The binder covers a largely hydrophobic surface on a fascin domain-containing protein from Photorhabdus, made of strands from near both ends of the sequence and the loops beside them.

Target sequence: MMALSEHTIALMADNGLYLSRVARPGGNYIEAATLDVDTSSTFTVEDVDDNVIALKADNGKYLTRLSIKGINYIKPDKTNMDGFCHFRLITLLE

The binder is a 64-residue minibinder with two helices and two strands, and its strands pair with the target's backbone.

Starting design: SFERRVREELSDFSPEEVERVLRRLRRLREEARRRGVPPFFAARRRARGGKRRTVYFVGPAPYD

Backbone model:
């Protein structure tokens, strides 16, 4: 596996803001919170498979999907990658 | 708006390239909304070497 620690990405959500790690009582969250990219909105990309990646937040933890009462959340909580940490990447322009 | 932000982020691409990206994003975002998953947009920054930034759509996997 090629190392991708030098590659970073920012993720813009529907509201036009970048996804960021936010520390709150009860832990870390991923929220679409910043207009500009900073260290909290910069994620390290790791290749997992063709068009499948994992993303690490600035706390060194993987972004993981979870569902609570039918609502999908993304949290920067996983030390060890699993299938809930996988994101699909679709190339729109090279 | 989301599309205005995308145009700002892709200001170094040609108008034709940007419109192609926006058409693809509209379809992908419609599909994501229908499935109840958040759509994301991303641009990966590249080191020197003359390559333009690769533009991606990113969603949770499995996407379907």
């Amino acid at each position: 596996m090629m190392a991708l620690s030098e590659h970073t990405i920012a993720l813009m959500a529907d509201n036009g803001l970048y996804l960021s790690r936010v520390a709150r009582p009860g832990g870390n969250y991923i929220e679409a919170a910043t207009l500009d990219v900073d260290t909290s909105s910069t994620f390290t990309v790791e290749d997992v498979d063709d068009n499948v990646i994992a993303l690490k937040a600035d706390n060194g933890k993987y972004l993981t999907r979870l569902s609570i009462k039918g609502i999908n959340y993304i949290k920067p909580d996983k030390t060890n990658m699993d299938g809930f940490c996988h994101f699909r990447l679709i190339t729109l322009l090279e | 708006s989301f599309e205005r932000r995308v145009r700002e982020e892709l200001s170094d691409f040609s108008p034709e390239e940007v419109e192609r990206v926006l058409r693809r994003l509209r379809r992908l975002r419609e599909e994501a909304r229908r499935r109840g998953v958040p759509p994301f947009f991303a641009a990966r920054r590249r080191a020197r070497g003359g390559k333009r930034r690769t533009v991606y759509f990113v969603g949770p996997a499995p996407y379907d």

All structures and binding outcomes here are computed, not measured. Each mutant is built from and compared with the reference, the best design so far, and mutations are always in the binder.

Q: With valine 21 to aspartate, proline 39 to leucine and phenylalanine 41 to tyrosine, does the binder hold on as well as before?

A: No, it is predicted to hold on less well. In the reference, Val21 rests on target Leu92 and Leu93, Pro39 on target Asp14, and Phe41 on target Met12. A charge beside leucines is plausibly costly, but the mutant cannot be placed reliably, so its contacts are unknown.

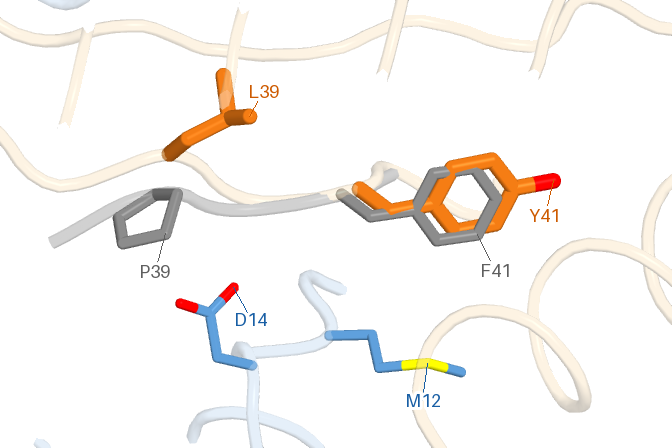
Phenylalanine 41 to tyrosine and proline 39 to leucine, with old side chains gray, new ones orange, and target Met12 and Asp14 blue. These views use one predicted model apiece and draw its polar contacts as dashes; the text counts only contacts that most of the models share.

Q: How do threonine 54 to serine, glycine 59 to isoleucine and tyrosine 63 to phenylalanine rate?

A: Highly beneficial, by prediction, and this mutant becomes the reference. In the second strand, Ile59 keeps the backbone hydrogen bond to target Arg88, while its neighbours Val58 and Pro60 gain packing against target Leu89 and Phe87, respectively. Positions 54 and 63 remain peripheral. Replacing flexible glycine may steady the strand, though no mutation is tested alone.

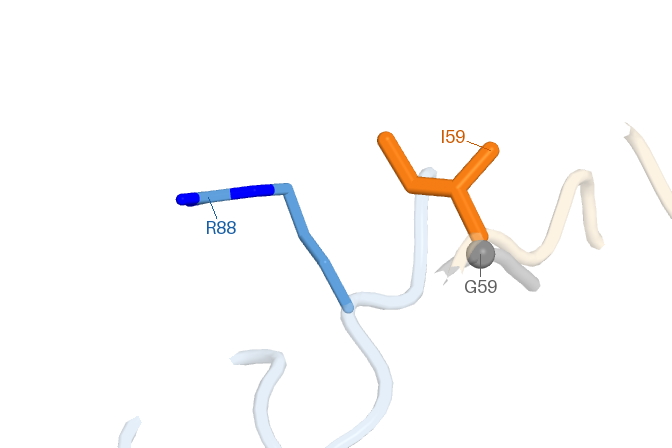
Glycine 59 to isoleucine, beside target Arg88.

Q: How do phenylalanine 2 to tyrosine, glutamate 9 to histidine and arginine 29 to lysine change binding?

A: They sharply erode predicted binding. Tyr2 keeps the old contacts, but His9 loses the hydrogen bond to target Tyr18, and Lys29 touches target Asp14 without the former salt bridge. Those polar links may help anchor the helices.

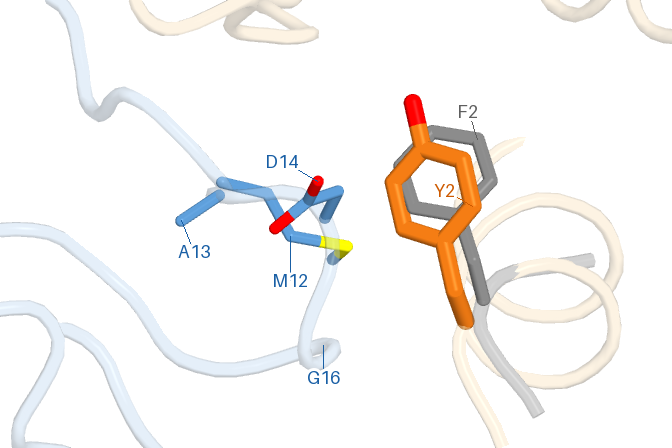
Phenylalanine 2 to tyrosine, with target Met12, Ala13, Asp14 and Gly16.

Q: Does the grip hold up with glutamate 30 to alanine, arginine 52 to glutamate and isoleucine 59 to lysine?

A: No, the modelled grip is weaker. Position 30 has no lasting contact, and loop residue 52 goes from grazing target Glu94 to grazing target His7. Lys59 keeps its backbone bond but now lies against target Arg88, where like charges may repel.

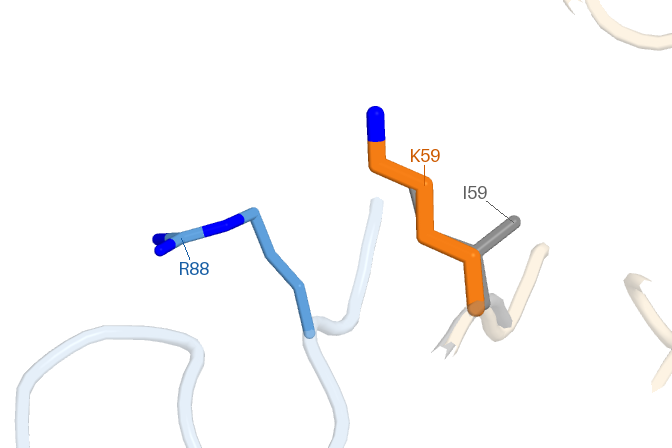
Isoleucine 59 to lysine, beside target Arg88.

Q: What is the verdict on arginine 24 to glutamine, arginine 46 to leucine and alanine 47 to glycine?

A: Neutral, by prediction, so the reference stays. Gln24 still leans on target Leu92 but drops the hydrogen bond to the backbone of target Thr91, suggesting that bond is dispensable. Loop positions 46 and 47 have little contact to lose.

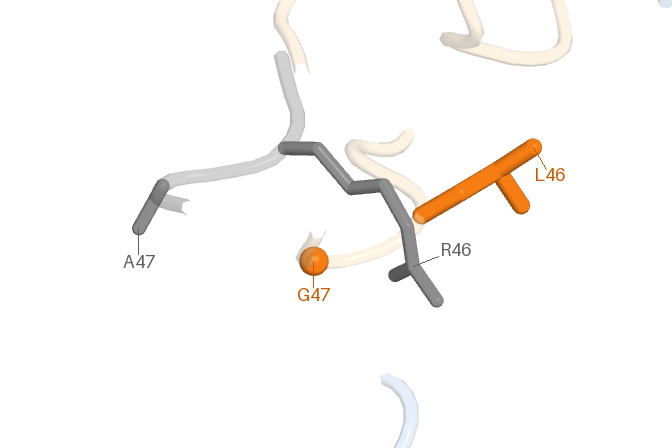
Arginine 46 to leucine and alanine 47 to glycine, with the old binder overlaid on the new pose.

Q: What do leucine 28 to phenylalanine, arginine 33 to lysine and valine 55 to glutamate do to binding?

A: They are expected to erode it badly. Phe28 adds contact with target Leu92, but Lys33 loses a salt bridge to target Asp14. Glu55 gives up valine's packing against target Leu92 and Leu93, along with the backbone bond to the latter. A carboxylate probably suits this greasy patch poorly.

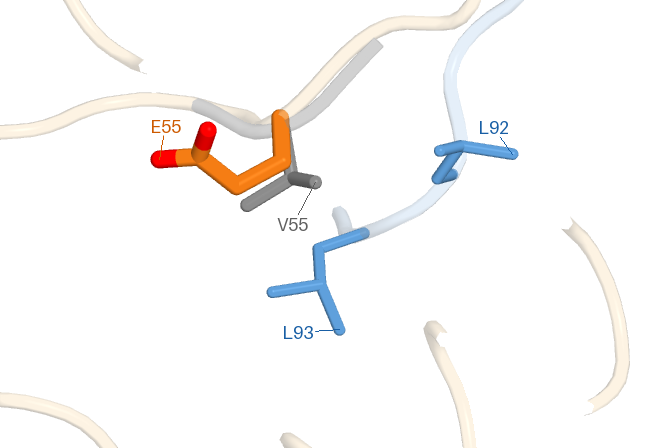
Valine 55 to glutamate, with target Leu92 and Leu93.

Q: Does a mutant with glutamate 9 to glutamine, phenylalanine 41 to arginine and alanine 42 to leucine hold on as well?

A: No, its predicted hold is far weaker. Gln9 still bonds to target Tyr18, but the backbone bond to target Met12 passes from position 41 to 42, and Arg41 lies among target Leu11, Met12 and Leu19. The first strand appears to slip, putting a charge in hydrophobic surroundings.

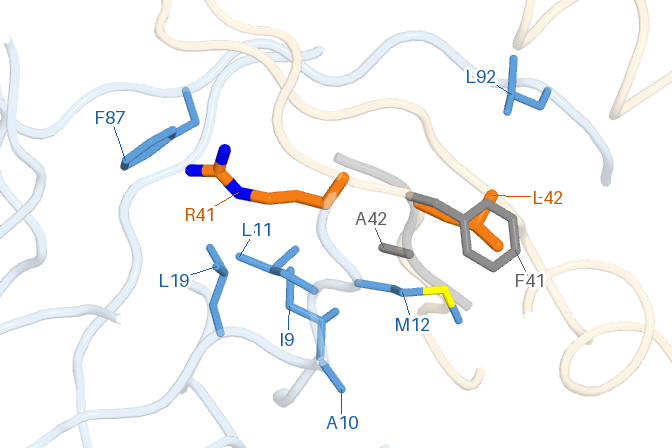
Phenylalanine 41 to arginine and alanine 42 to leucine, with target residues including Ile9, Leu11, Met12 and Leu19.

Q: How should we rate glutamate 9 to alanine with phenylalanine 40 to proline?

A: Very harmful, as modelled. Ala9 cannot hydrogen bond to target Tyr18, and Pro40 abandons the ring's contacts with target Leu11, Met12, Ala13, Leu19 and Ile74. The binder's Phe41 partly fills in, but its second helix loses contacts, suggesting a wider disturbance.

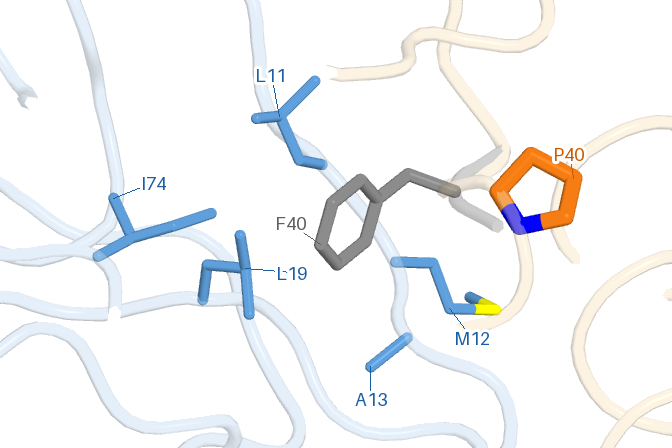
Phenylalanine 40 to proline, with target Leu11, Met12, Ala13, Leu19 and Ile74.

Q: How does binding respond to glutamate 17 to glutamine and phenylalanine 41 to methionine?

A: It is predicted to weaken. Gln17 still touches target Leu93, and Met41 keeps its packing and backbone bond with target Met12. The contacts do not explain this result.

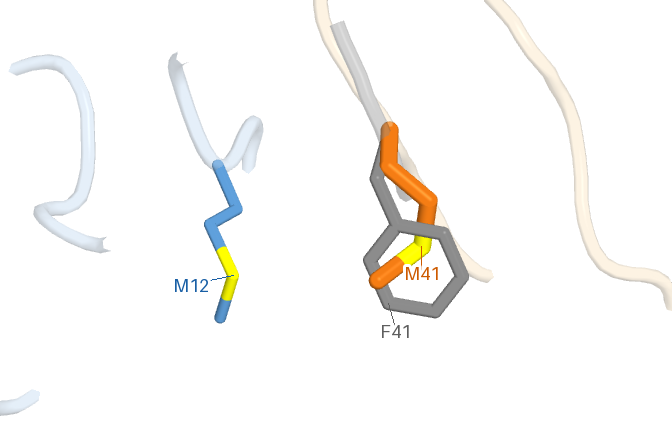
Phenylalanine 41 to methionine, beside target Met12.

Q: Is the hold as good after arginine 5 to phenylalanine and valine 55 to methionine?

A: No, the computed hold is much poorer. From the first helix, Arg5 hydrogen bonds to the backbone of target Gly16 and Leu35. A phenyl ring cannot, and Phe5 touches only target Met12. Met55 also loses valine's packing and the backbone bond to target Leu93, so either mutation could be responsible.

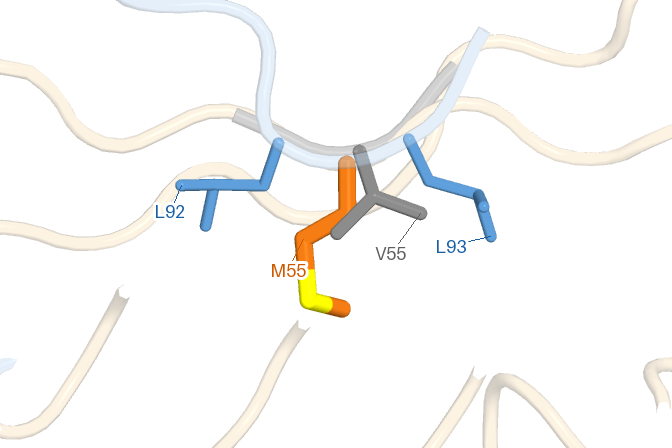
Valine 55 to methionine, with target Leu92 and Leu93.

Q: How do phenylalanine 57 to leucine and proline 60 to glutamate rate?

A: Strongly harmful, the prediction says. Leu57 retains the contacts with target Ile90 and Leu92, while Glu60 keeps target Phe87 and adds target Arg65 and Ile74. Contacts alone do not explain the drop, though losing aromatic bulk or proline's rigidity might.

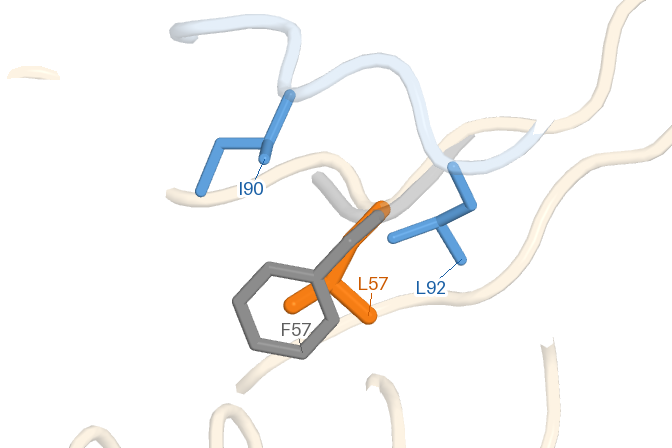
Phenylalanine 57 to leucine, with target Ile90 and Leu92.

Q: What happens to binding with arginine 44 to serine and proline 60 to leucine?

A: Predicted binding falls steeply. Position 44 only brushes the target before and after. Leu60 stays on target Phe87 and also reaches target Arg65. Proline may be shaping the end of the second strand, but its effect is not isolated.

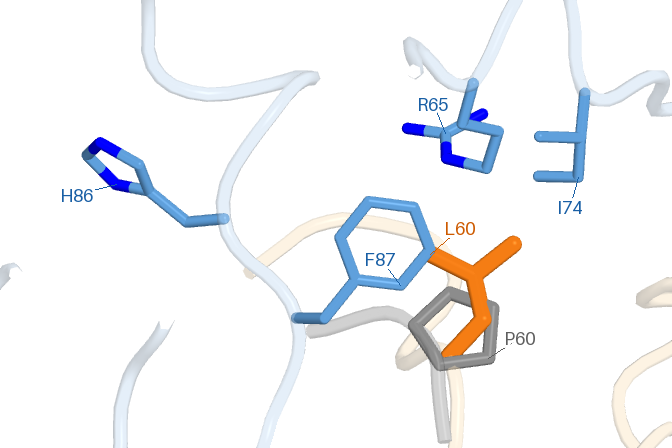
Proline 60 to leucine, with target Arg65, Ile74, His86 and Phe87.

Q: Does the binder hold on as well with arginine 27 to glutamate and aspartate 64 to glutamine?

A: Yes, and even better by prediction, making this the new reference. Neither position makes lasting contact before or after. Elsewhere, Arg44 gains packing against target Val45, while Arg24 loses its bond to target Thr91 and Arg33 its salt bridge to target Asp14. The benefit may be indirect, perhaps through less repulsion within the arginine-rich second helix.

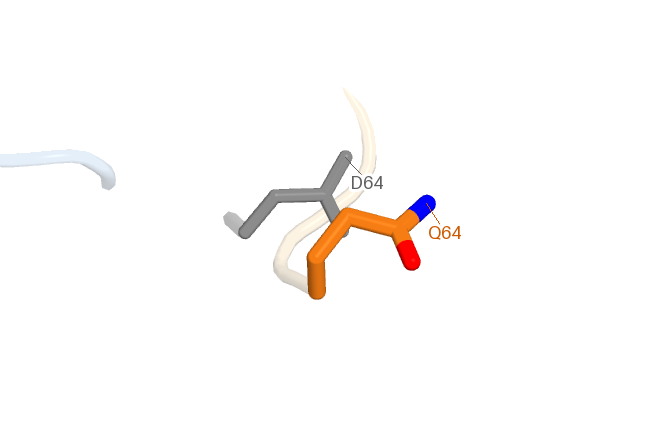
Aspartate 64 to glutamine, with no target residue near enough to draw.

Q: What is the verdict on arginine 5 to glutamine, arginine 52 to histidine and phenylalanine 57 to leucine?

A: Harmful, as computed. The shorter Gln5 loses the hydrogen bonds to target Gly16 and Leu35, and Leu57 stays on target Ile90 but leaves target Leu92. Position 52 remains marginal. Reduced reach at positions 5 and 57 is a plausible cause.

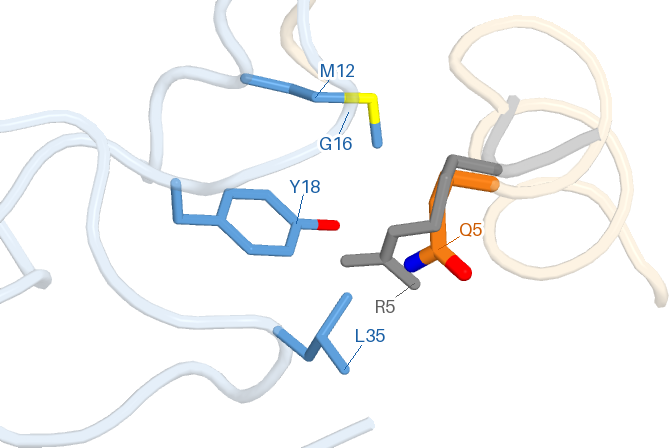
Arginine 5 to glutamine, with target Met12, Gly16, Tyr18 and Leu35.

Q: How do arginine 29 to tyrosine, glycine 36 to threonine and phenylalanine 40 to leucine affect binding?

A: They greatly erode modelled binding. Tyr29 touches target Asp14 but cannot form the salt bridge, and Thr36 merely skims target Asn72. Leu40 loses the packing against target Leu11, Ala13, Leu19 and Ile74, hinting that hydrophobicity without the ring is not enough there.

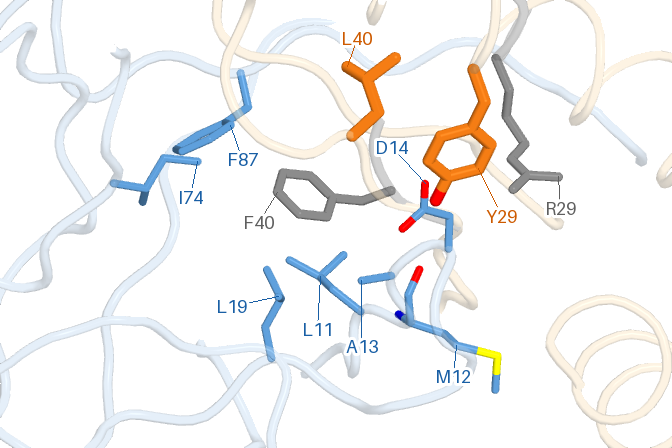
Phenylalanine 40 to leucine and arginine 29 to tyrosine, with target residues including Leu11, Asp14, Leu19 and Ile74.

Q: Is the grip as firm with arginine 52 to phenylalanine and valine 55 to isoleucine?

A: No, it is expected to be looser. Ile55, branched near the backbone like valine, preserves the bonds and packing with target Leu92 and Leu93. Phe52 loses a faint contact with target Glu94, and Arg44 leaves target Val45. These small changes do not single out a cause.

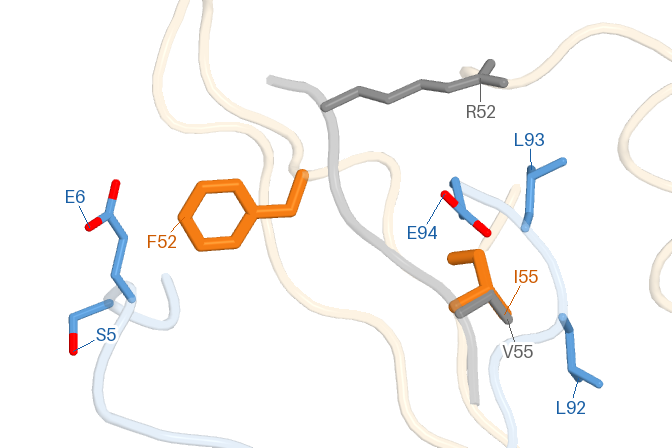
Valine 55 to isoleucine and arginine 52 to phenylalanine, with target residues including Leu92, Leu93 and Glu94.

The best design overall carries threonine 54 to serine, glycine 59 to isoleucine and tyrosine 63 to phenylalanine, plus arginine 27 to glutamate and aspartate 64 to glutamine. It is predicted to bind far better than the start, with a confidently modelled interface.

Final design: SFERRVREELSDFSPEEVERVLRRLRELREEARRRGVPPFFAARRRARGGKRRSVYFVIPAPFQ

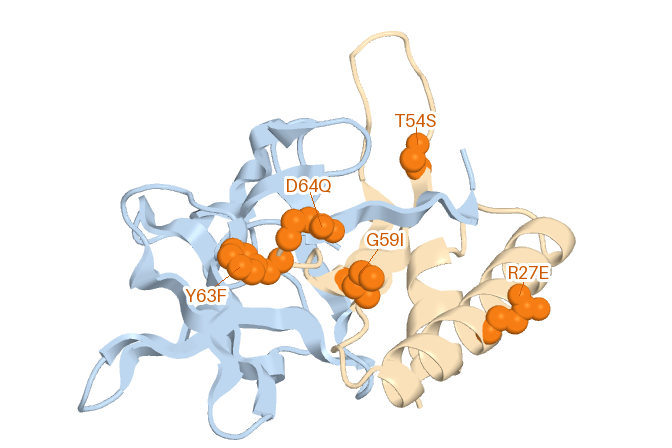
The final complex, with the target pale blue, the binder pale orange and side chains that differ from the start as orange spheres.

What the predictions favor is backbone pairing backed by hydrophobic side chains, although grouped mutations make each preference an inference. In the binder's first strand, that means phenylalanine at 40 for the patch around target Leu11 and Leu19, and at 41 against target Met12. Along target His86 to Leu93, it means compact valine at 55, phenylalanine at 57, hydrophobic Val58, strand-friendly isoleucine at 59 and proline at 60.

In the helices, the predictions favor nonpolar residues at 21, 25 and 28 over target Ile90, Leu92 and Leu93. They also favor specific polar anchors: Arg5 for the backbone of target Gly16 and Leu35, Glu9 for target Tyr18, and Arg29 for target Asp14. They argue against removing those anchors, placing charges on the hydrophobic patches, and replacing Pro60 or the strands' phenylalanines, even with other hydrophobic residues.